# Substitutions in a minibinder against an archaeal exosome protein

A loop tyrosine, on which several binder helices converged, distinguished this site on the target, an exosome protein (possibly a single domain) from an unclassified Candidatus Bathyarchaeota. All structures and outcomes here were computed, and none was tested experimentally.

Target sequence: MIVKDIVKSDVRGIHVRKKVVSIEISLFAHATEDPEKVKKAFQNILPSERIEEVTLRKRTLKGEYGNPIIHYKAKITKPEITEAVLRKIGDNLPQYDKEMLDWELKRRLEKGSLYLRLDKQAAYLEKYKLCNADPIRLRIRFKTSKIDEIRNICKELGMLP

Starting 63-residue binder: VPDDDERAAREAAEAEIAIRNLRNRPIVPGWVNERAVREVLAAVERSGRDPELARELRELLRR

Co-folded model of the target and the binder:
């Protein structure tokens, strides 16, 4: 229990923390959506003890019909938080979605950044699901751009099979 | 990097965006803000440009 958490973090977490530069997260709250629920969906993908340590920036845009659209954005650079976010994805992403991510890994990589998209409504329900339509967008920047190294890092984090 | 922020903002400005997603998959109670849907519907109806969108917004209200 406590010993397992310390050993896992100290041995493997140290290596992973040195290999992830940052995580950028963004999502929209559209005029037709409850903005408090959308914000909660964002908070649910953060480690629950660290939510207050992540600043969510907000700006308001206008849609085609004058409707307000809120653009939420956050950037995480603290290694203990980036590791926790990624391990939470690995702990909760369904096996099928991990297999899809593994299959599509090259297509989701650009110059050392891995782009993930998670379902907003699933996240509100504390569930993880890959989604292409109006998602929570994550850009995970690694220190390496080598796909084989990134694949191994993601496997260590539990995000791939 | 700056291209991602600008692209995201452009997508939001060009699209009536939550409507497509909500039309197909409203699974969280209260995810749809009905007052805001009525406001968007009124704006779409005033425009006259998109009667199909107006119909879809009326269906979201289910009345």
């Amino acid at each position: 229990m406590i010993v397992k958490d310390i050993v896992k973090s100290d041995v493997r977490g140290i290596h992973v923390r040195k290999k992830v530069v940052s995580i950028e997260i963004s999502l929209f709250a559209h005029a037709t959506e409850d903005p408090e629920k959308v914000k909660k969906a964002f908070q649910n993908i953060l480690p629950s003890e660290r939510i207050e340590e992540v600043t969510l920036r907000k700006r308001t845009l206008k849609g085609e019909y004058g409707n307000p659209i809120i653009h939420y954005k956050a950037k995480i650079t603290k290694p203990e938080i980036t590791e926790a976010v990624l391990r939470k994805i690995g702990d909760n992403l369904p096996q099928y979605d991990k297999e899809m991510l593994d299959w599509e890994l090259k297509r989701r990589l650009e110059k050392g950044s891995l782009y993930l998209r998670l379902d907003k409504q699933a996240a509100y329900l504390e569930k993880y699901k890959l989604c292409n339509a109006d998602p929570i967008r994550l850009r995970i920047r690694f220190k390496t751009s080598k796909i084989d190294e990134i694949r191994n890092i993601c496997k260590e984090l539990g995000m791939l099979p | 990097v700056p291209d991602d922020d600008e692209r995201a903002a452009r997508e939001a400005a060009e699209a009536e965006i939550a409507i497509r997603n909500l039309r197909n998959r409203p699974i969280v109670p209260g995810w749809v803000n009905e007052r805001a849907v009525r406001e968007v519907l009124a704006a779409v109806e005033r425009s006259g440009r998109d009667p199909e969108l107006a119909r879809e917004l009326r269906e979201l209200l289910r009345r």

That tyrosine, target Tyr65, met binder Glu16, Val44, Ser47 and Leu53. The binder's first helix lay across target Phe28, and its central loop ran past target Thr32 and Gln121.

Trial 1. P29E/W31H changed the central loop. Binder Pro29 had grazed target Lys37, while binder Trp31 had lain among target Lys37, Val38, Lys120, Gln121 and Tyr124 and hydrogen-bonded to target Glu33 and Asp34. The predicted affinity trailed that of the starting design. No reliable pose emerged, perhaps because histidine could not fill the tryptophan's pocket, although the new glutamate may have contributed.

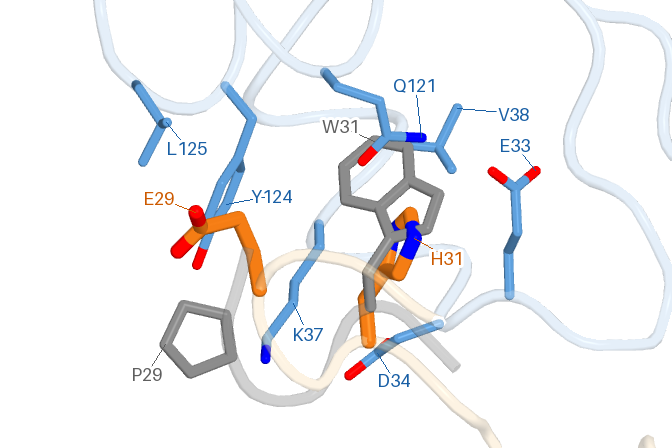
P29E/W31H near target Glu33, Lys37 and Tyr124, with old side chains gray, new ones orange and target residues blue. Only one of the repeated predictions is pictured each time, with dashes for its possible hydrogen bonds; the description keeps to bonds found in a majority of the models.

Trial 2. V28Y/W31G replaced the same tryptophan along with binder Val28, which had rested against target Gln121, Tyr124 and Leu125. Interaction was predicted to be strongly disfavored relative to the starting design. The binder's placement became uncertain. Glycine presumably emptied the pocket and slackened the loop, but the tyrosine's effect could not be separated.

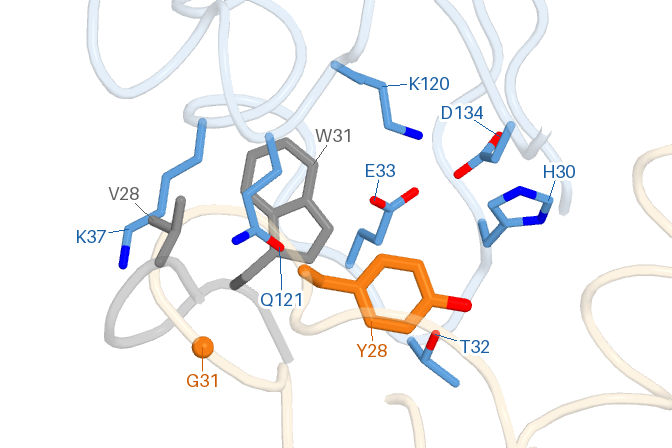
V28Y/W31G near target Glu33, Lys37, Lys120 and Gln121.

Trial 3. I27L altered a loop residue that had only brushed target Gln121. With leucine in place, the binder was predicted to bind better, and this became the best design so far. Leucine made the same marginal contact, while binder Ala13 gained a backbone hydrogen bond with target Glu64. The local contacts did not explain the gain.

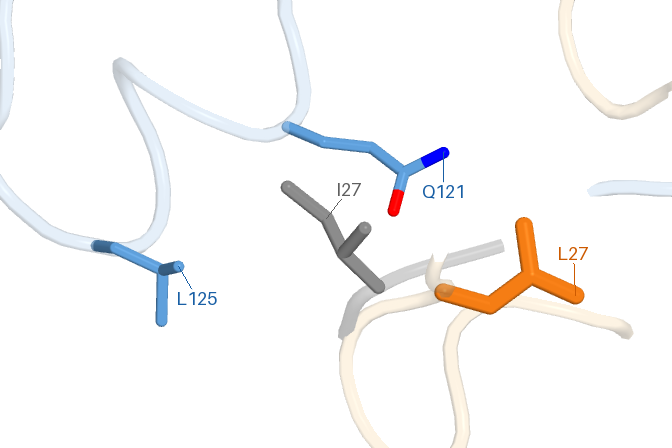
I27L beside target Gln121 and Leu125.

Trial 4. The binder was altered by E16R/N33D/V37A/E39R. Its Asn33 had bonded to the backbone of target Thr32 and leaned on target Glu33, and its Val37 had touched target Thr32; neither helical glutamate had a steady partner. The modelled grip tightened, and all four substitutions were carried forward. Positions 33 and 37 kept their contacts, binder Arg16 grazed target Glu64, and binder Val1 gained a backbone bond with target Arg107. Removing a negative charge near that target glutamate may have helped, but no substitution was isolated.

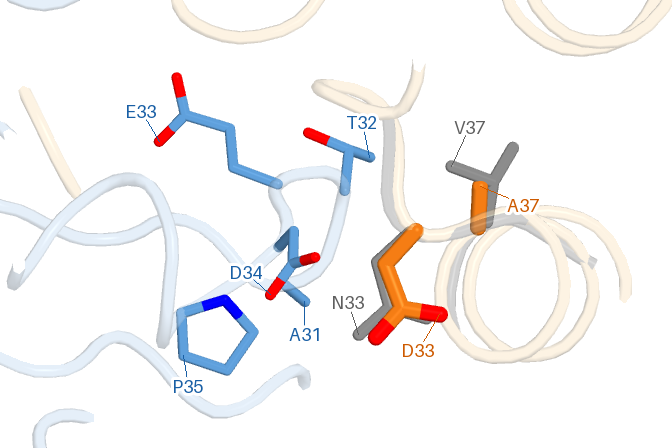
N33D/V37A near target Thr32, Glu33 and Asp34.

Trial 5. A37F enlarged the third-helix alanine facing target Thr32. In short, much worse binding was expected. Phenylalanine still touched the threonine, but binder Ala18 left target His30 and binder Asp33 left target Glu33. The ring probably wedged apart surfaces that alanine or valine allowed to meet.

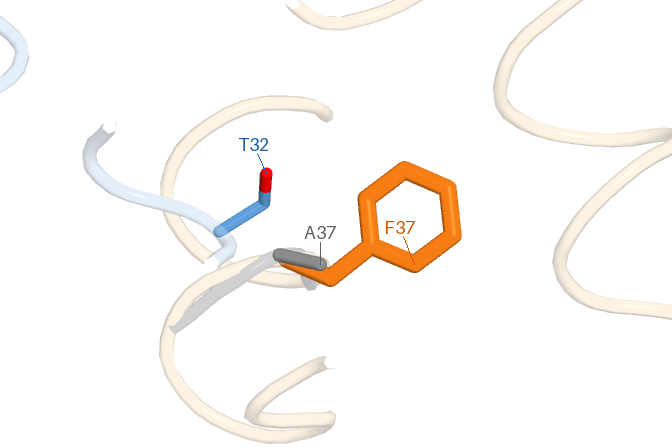
A37F against target Thr32.

Trial 6. A9T/E14P/R25E/L53K replaced binder Ala9, lightly touching target Phe28; binder Glu14, near target Glu64; binder Arg25, salt-bridged to target Asp119; and binder Leu53, against target Tyr65. The modelled complex suggested much looser binding than in the best design so far. The salt bridge disappeared, and lysine only skimmed the tyrosine. Charge reversal beside an aspartate and lost hydrophobic packing were both plausible causes, as was backbone strain from proline.

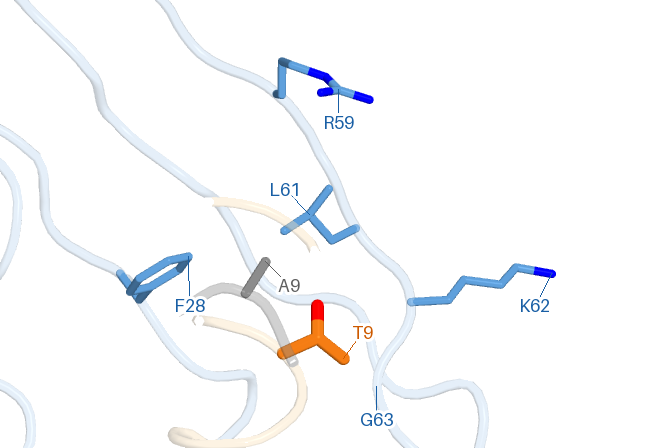
A9T near target Phe28, Arg59 and Leu61.

Trial 7. R7D/R63Q replaced arginines in the first helix and at the C-terminus, neither in steady contact with the target. The predicted affinity roughly equalled that of the best design so far, which was retained. The new residues also found no partners, probably explaining why their charge mattered little.

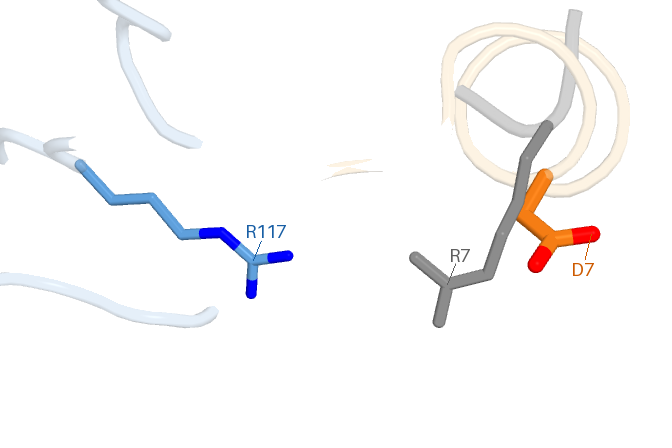
R7D with target Arg117.

Trial 8. A15N/N21F/D33Y/S47I changed binder Ala15 and Ser47, both against target Tyr65; binder Asn21, against target Ala133 and Asp134; and binder Asp33, bonded to target Thr32. Under this variant, the computed interaction was heavily disfavored. No dependable pose was found. Every replacement was larger, so crowding at closely fitted positions was a possible cause.

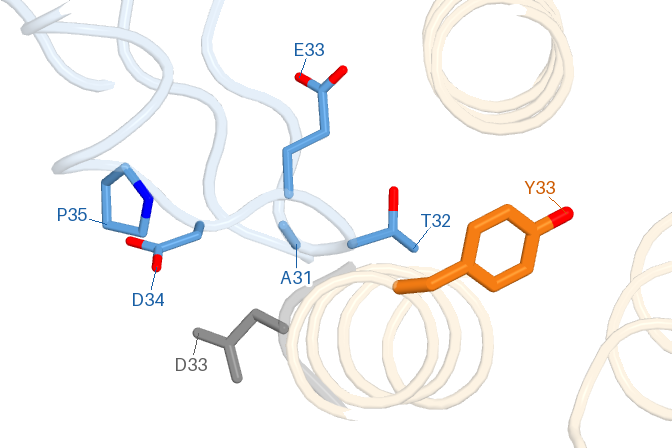
D33Y near target Thr32 and Glu33, with the variant laid onto the earlier design's pose.

Trial 9. N21R/W31R/V44E/D50L replaced binder Asn21, beside target Asp134, and the pocket tryptophan, together with binder Val44 and Asp50, which had touched target Tyr65 firmly and faintly, respectively. With these in place, the binder was expected to bind far worse. Its position could not be established. Putting charges where nonpolar side chains had packed was probably costly, although the individual effects were unresolved.

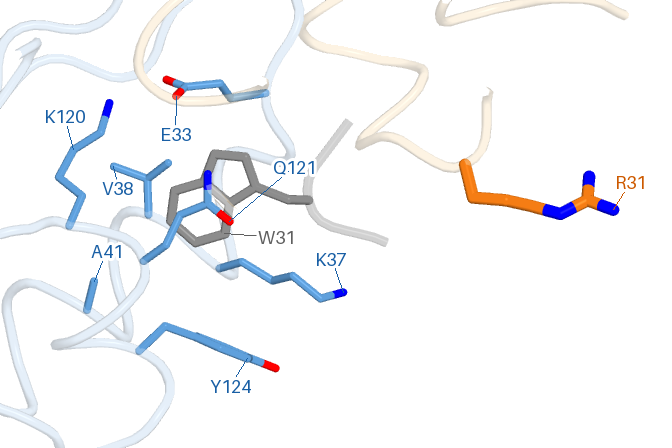
W31R among target Lys37, Val38, Lys120 and Tyr124, with the variant laid onto the earlier design's pose.

Trial 10. The central loop was altered by V28I, at the valine contacting target Gln121, Tyr124 and Leu125. The predicted grip stayed about as it was, and valine was kept. Isoleucine reproduced the packing and the backbone hydrogen bond to target Gln121, suggesting room for an extra carbon but no reward for it.

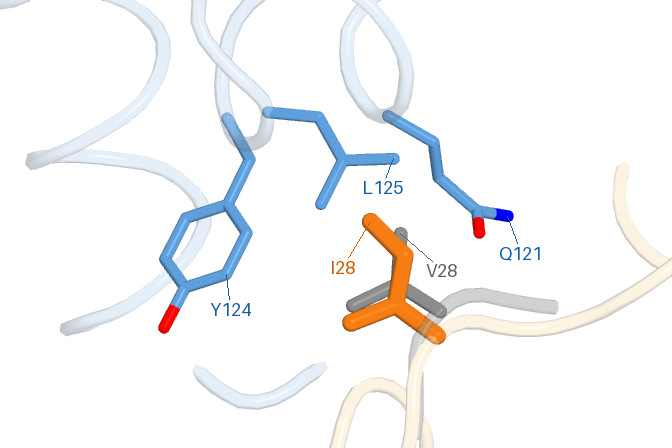
V28I beside target Gln121, Tyr124 and Leu125.

Trial 11. D3Q/A8W/R16H/L22V changed binder Asp3, which had touched target Tyr115 and paired with target Arg137, and binder Ala8, against target Phe28 and Arg137. Binder Arg16 and Leu22 had made only glancing contacts. The prediction, in brief, was worse binding. Tryptophan kept the alanine's partners, but glutamine lost the aspartate's, and binder Ala15 parted from target Glu64 and Tyr65. The missing salt bridge was one likely contributor.

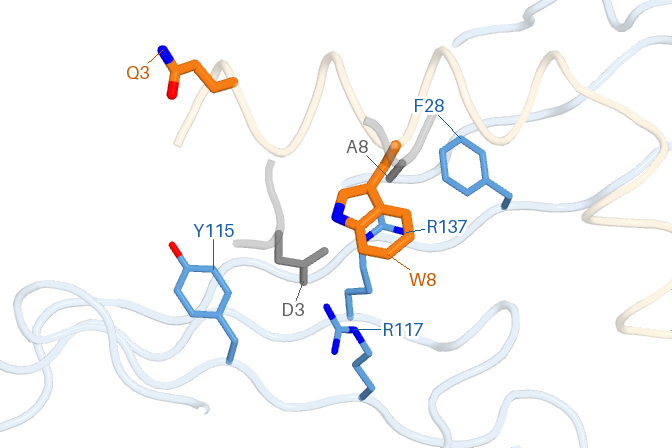
D3Q/A8W near target Phe28, Tyr115 and Arg137.

Trial 12. W31Q alone replaced the tryptophan lying between target Lys37, Val38, Lys120 and Tyr124. Modelling indicated far looser binding than in the best design so far. No convincing pose remained. This isolated the tryptophan's importance: glutamine can donate a hydrogen bond, but presumably could not replace the broad ring's packing against tyrosine, valine and the lysines' hydrocarbon stems.

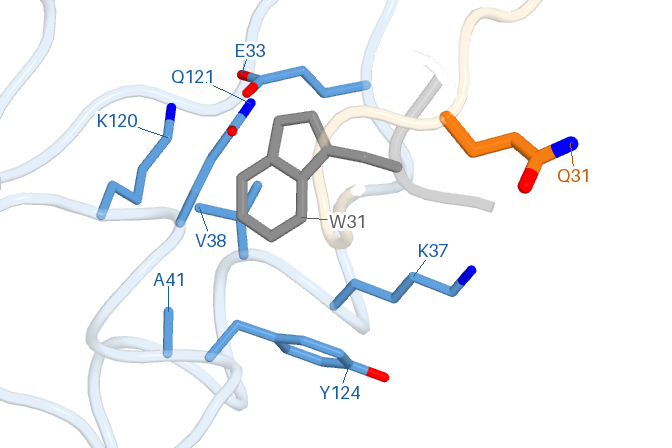
W31Q among target Glu33, Val38, Lys120 and Tyr124.

Trial 13. R16N/V32E changed binder Arg16, which had brushed target Glu64, and binder Val32, a loop residue just reaching target Thr32 and Asp34. The computed affinity fell far behind that of the best design so far. Asparagine hydrogen-bonded to target Glu64 and touched target Tyr65, but binder Ala15 lost its hold on both. The new glutamate lay near target Glu33, where repulsion may have outweighed any added contacts.

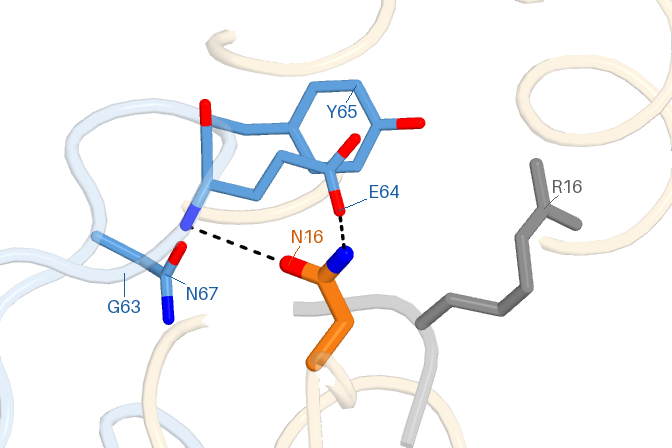
R16N near target Glu64 and Tyr65, with the old binder laid onto the new pose.

Trial 14. R25M replaced the loop arginine paired with target Asp119. Interaction was predicted to be disfavored under this variant. Methionine found no steady partner, and binder Ala15 again withdrew from target Glu64 and Tyr65. A long, flexible side chain apparently did not suffice without the positive charge.

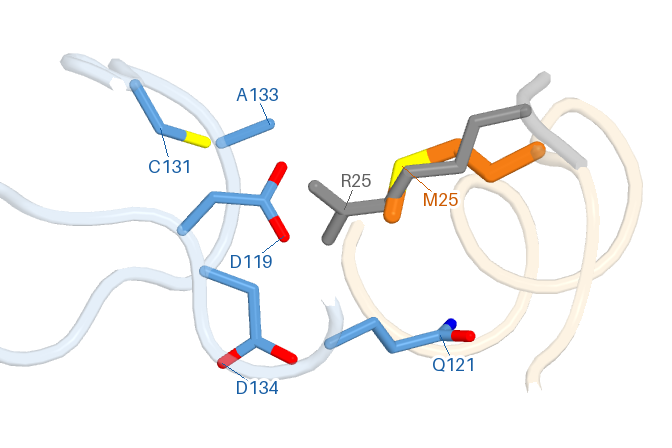
R25M near target Asp119, Gln121 and Asp134.

Trial 15. L27I/A37V restored two starting residues, where leucine had grazed target Gln121 and alanine had met target Thr32. With both restored, the binder was modelled as binding worse. Local contacts were unchanged, although binder Asp3 lost packing against target Arg137. The result agreed with trials 3 and 4 without showing which reversal mattered or why.

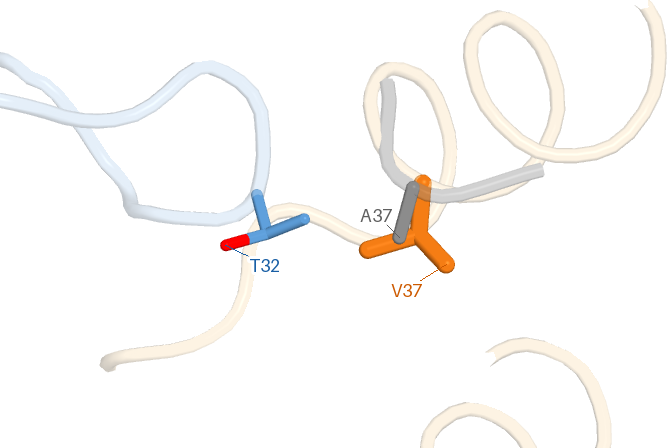
A37V against target Thr32.

Trial 16. The fourth helix was altered by L57N, at a leucine that had scarcely reached target Thr32. The computed grip loosened greatly. Asparagine made no steady contact, binder Arg25 lost its salt bridge, and binder Leu53 left target Tyr65. The leucine may have supported the binder's own hydrophobic core, holding other interface residues in position.

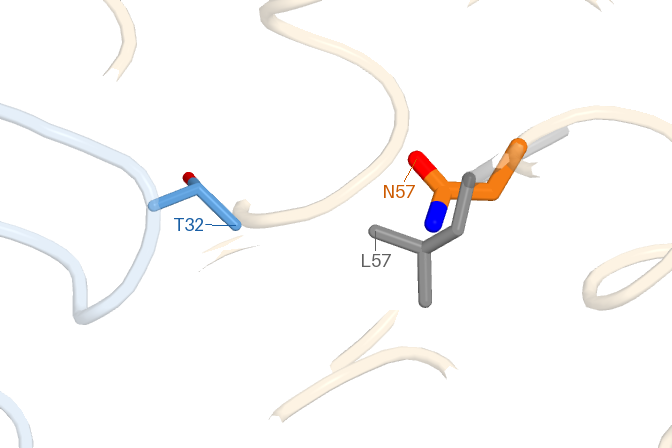
L57N near target Thr32.

Trial 17. R25W put an aromatic ring in place of the arginine bridging to target Asp119. In short, worse binding was predicted. Tryptophan settled against target Lys129 instead. As with methionine, a neutral side chain seemed unable to make up for the lost ion pair.

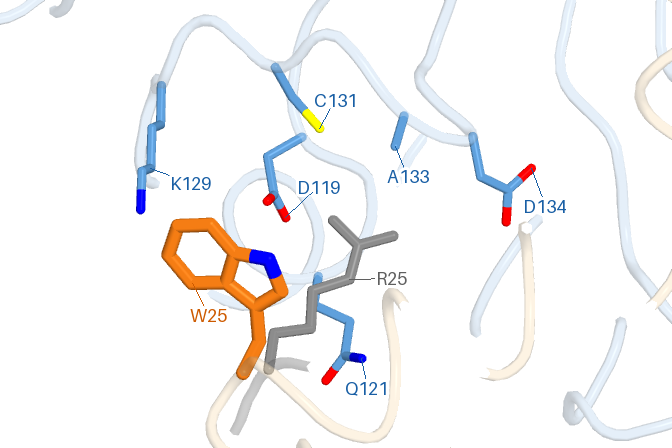
R25W near target Asp119, Gln121 and Lys129.

Trial 18. A13L/R62E changed binder Ala13, which had shared a backbone hydrogen bond with target Glu64, and binder Arg62, which had no steady contact. The modelled complex suggested tighter binding than in the best design so far, and both substitutions were kept. Leucine preserved the bond and added packing against target Leu61 and Gly63, while the glutamate remained unengaged. Added hydrophobic contact at the end of the first helix was the likelier explanation, though it was not tested alone.

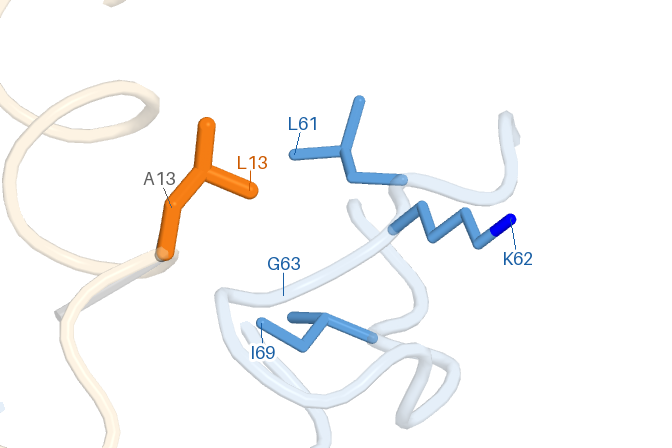
A13L near target Leu61, Gly63 and Ile69.

The best design overall carried A13L/E16R/I27L/N33D/V37A/E39R/R62E. Its interface was modelled with confidence, and it was predicted to bind far better than the starting design.

Final sequence: VPDDDERAAREALEARIAIRNLRNRPLVPGWVDERAARRVLAAVERSGRDPELARELRELLER

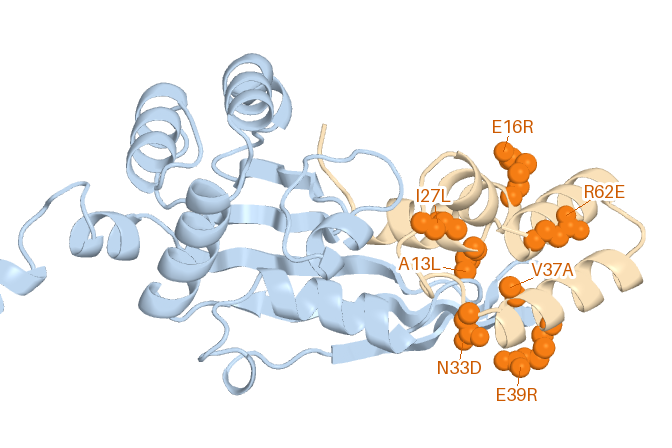
The final complex, with the target pale blue, the binder pale orange and side chains that differ from the start as orange spheres.

Taken together, the predictions favored a binder anchored by tryptophan at position 31, in the pocket lined by target Lys37, Val38, Lys120 and Tyr124. Nearby, they favored arginine at 25 to pair with target Asp119, valine or isoleucine at 28, and leucine at 27. A small residue at 37 suited the close approach to target Thr32. Less direct evidence supported aspartate at 3 against target Arg117 and Arg137, leucine at 13 against target Leu61, and binder Ala15, Val44, Ser47 and Leu53 around target Tyr65. First-helix alanines covered target Phe28.

The predictions argued against replacing binder Trp31, removing the charge at 25, placing a bulky ring at 37, or making binder Leu57 polar despite its marginal contact. Combined substitutions also cautioned against new acidic side chains at 25 and 32, which faced acidic target residues, and against charges in place of the nonpolar side chains around target Tyr65.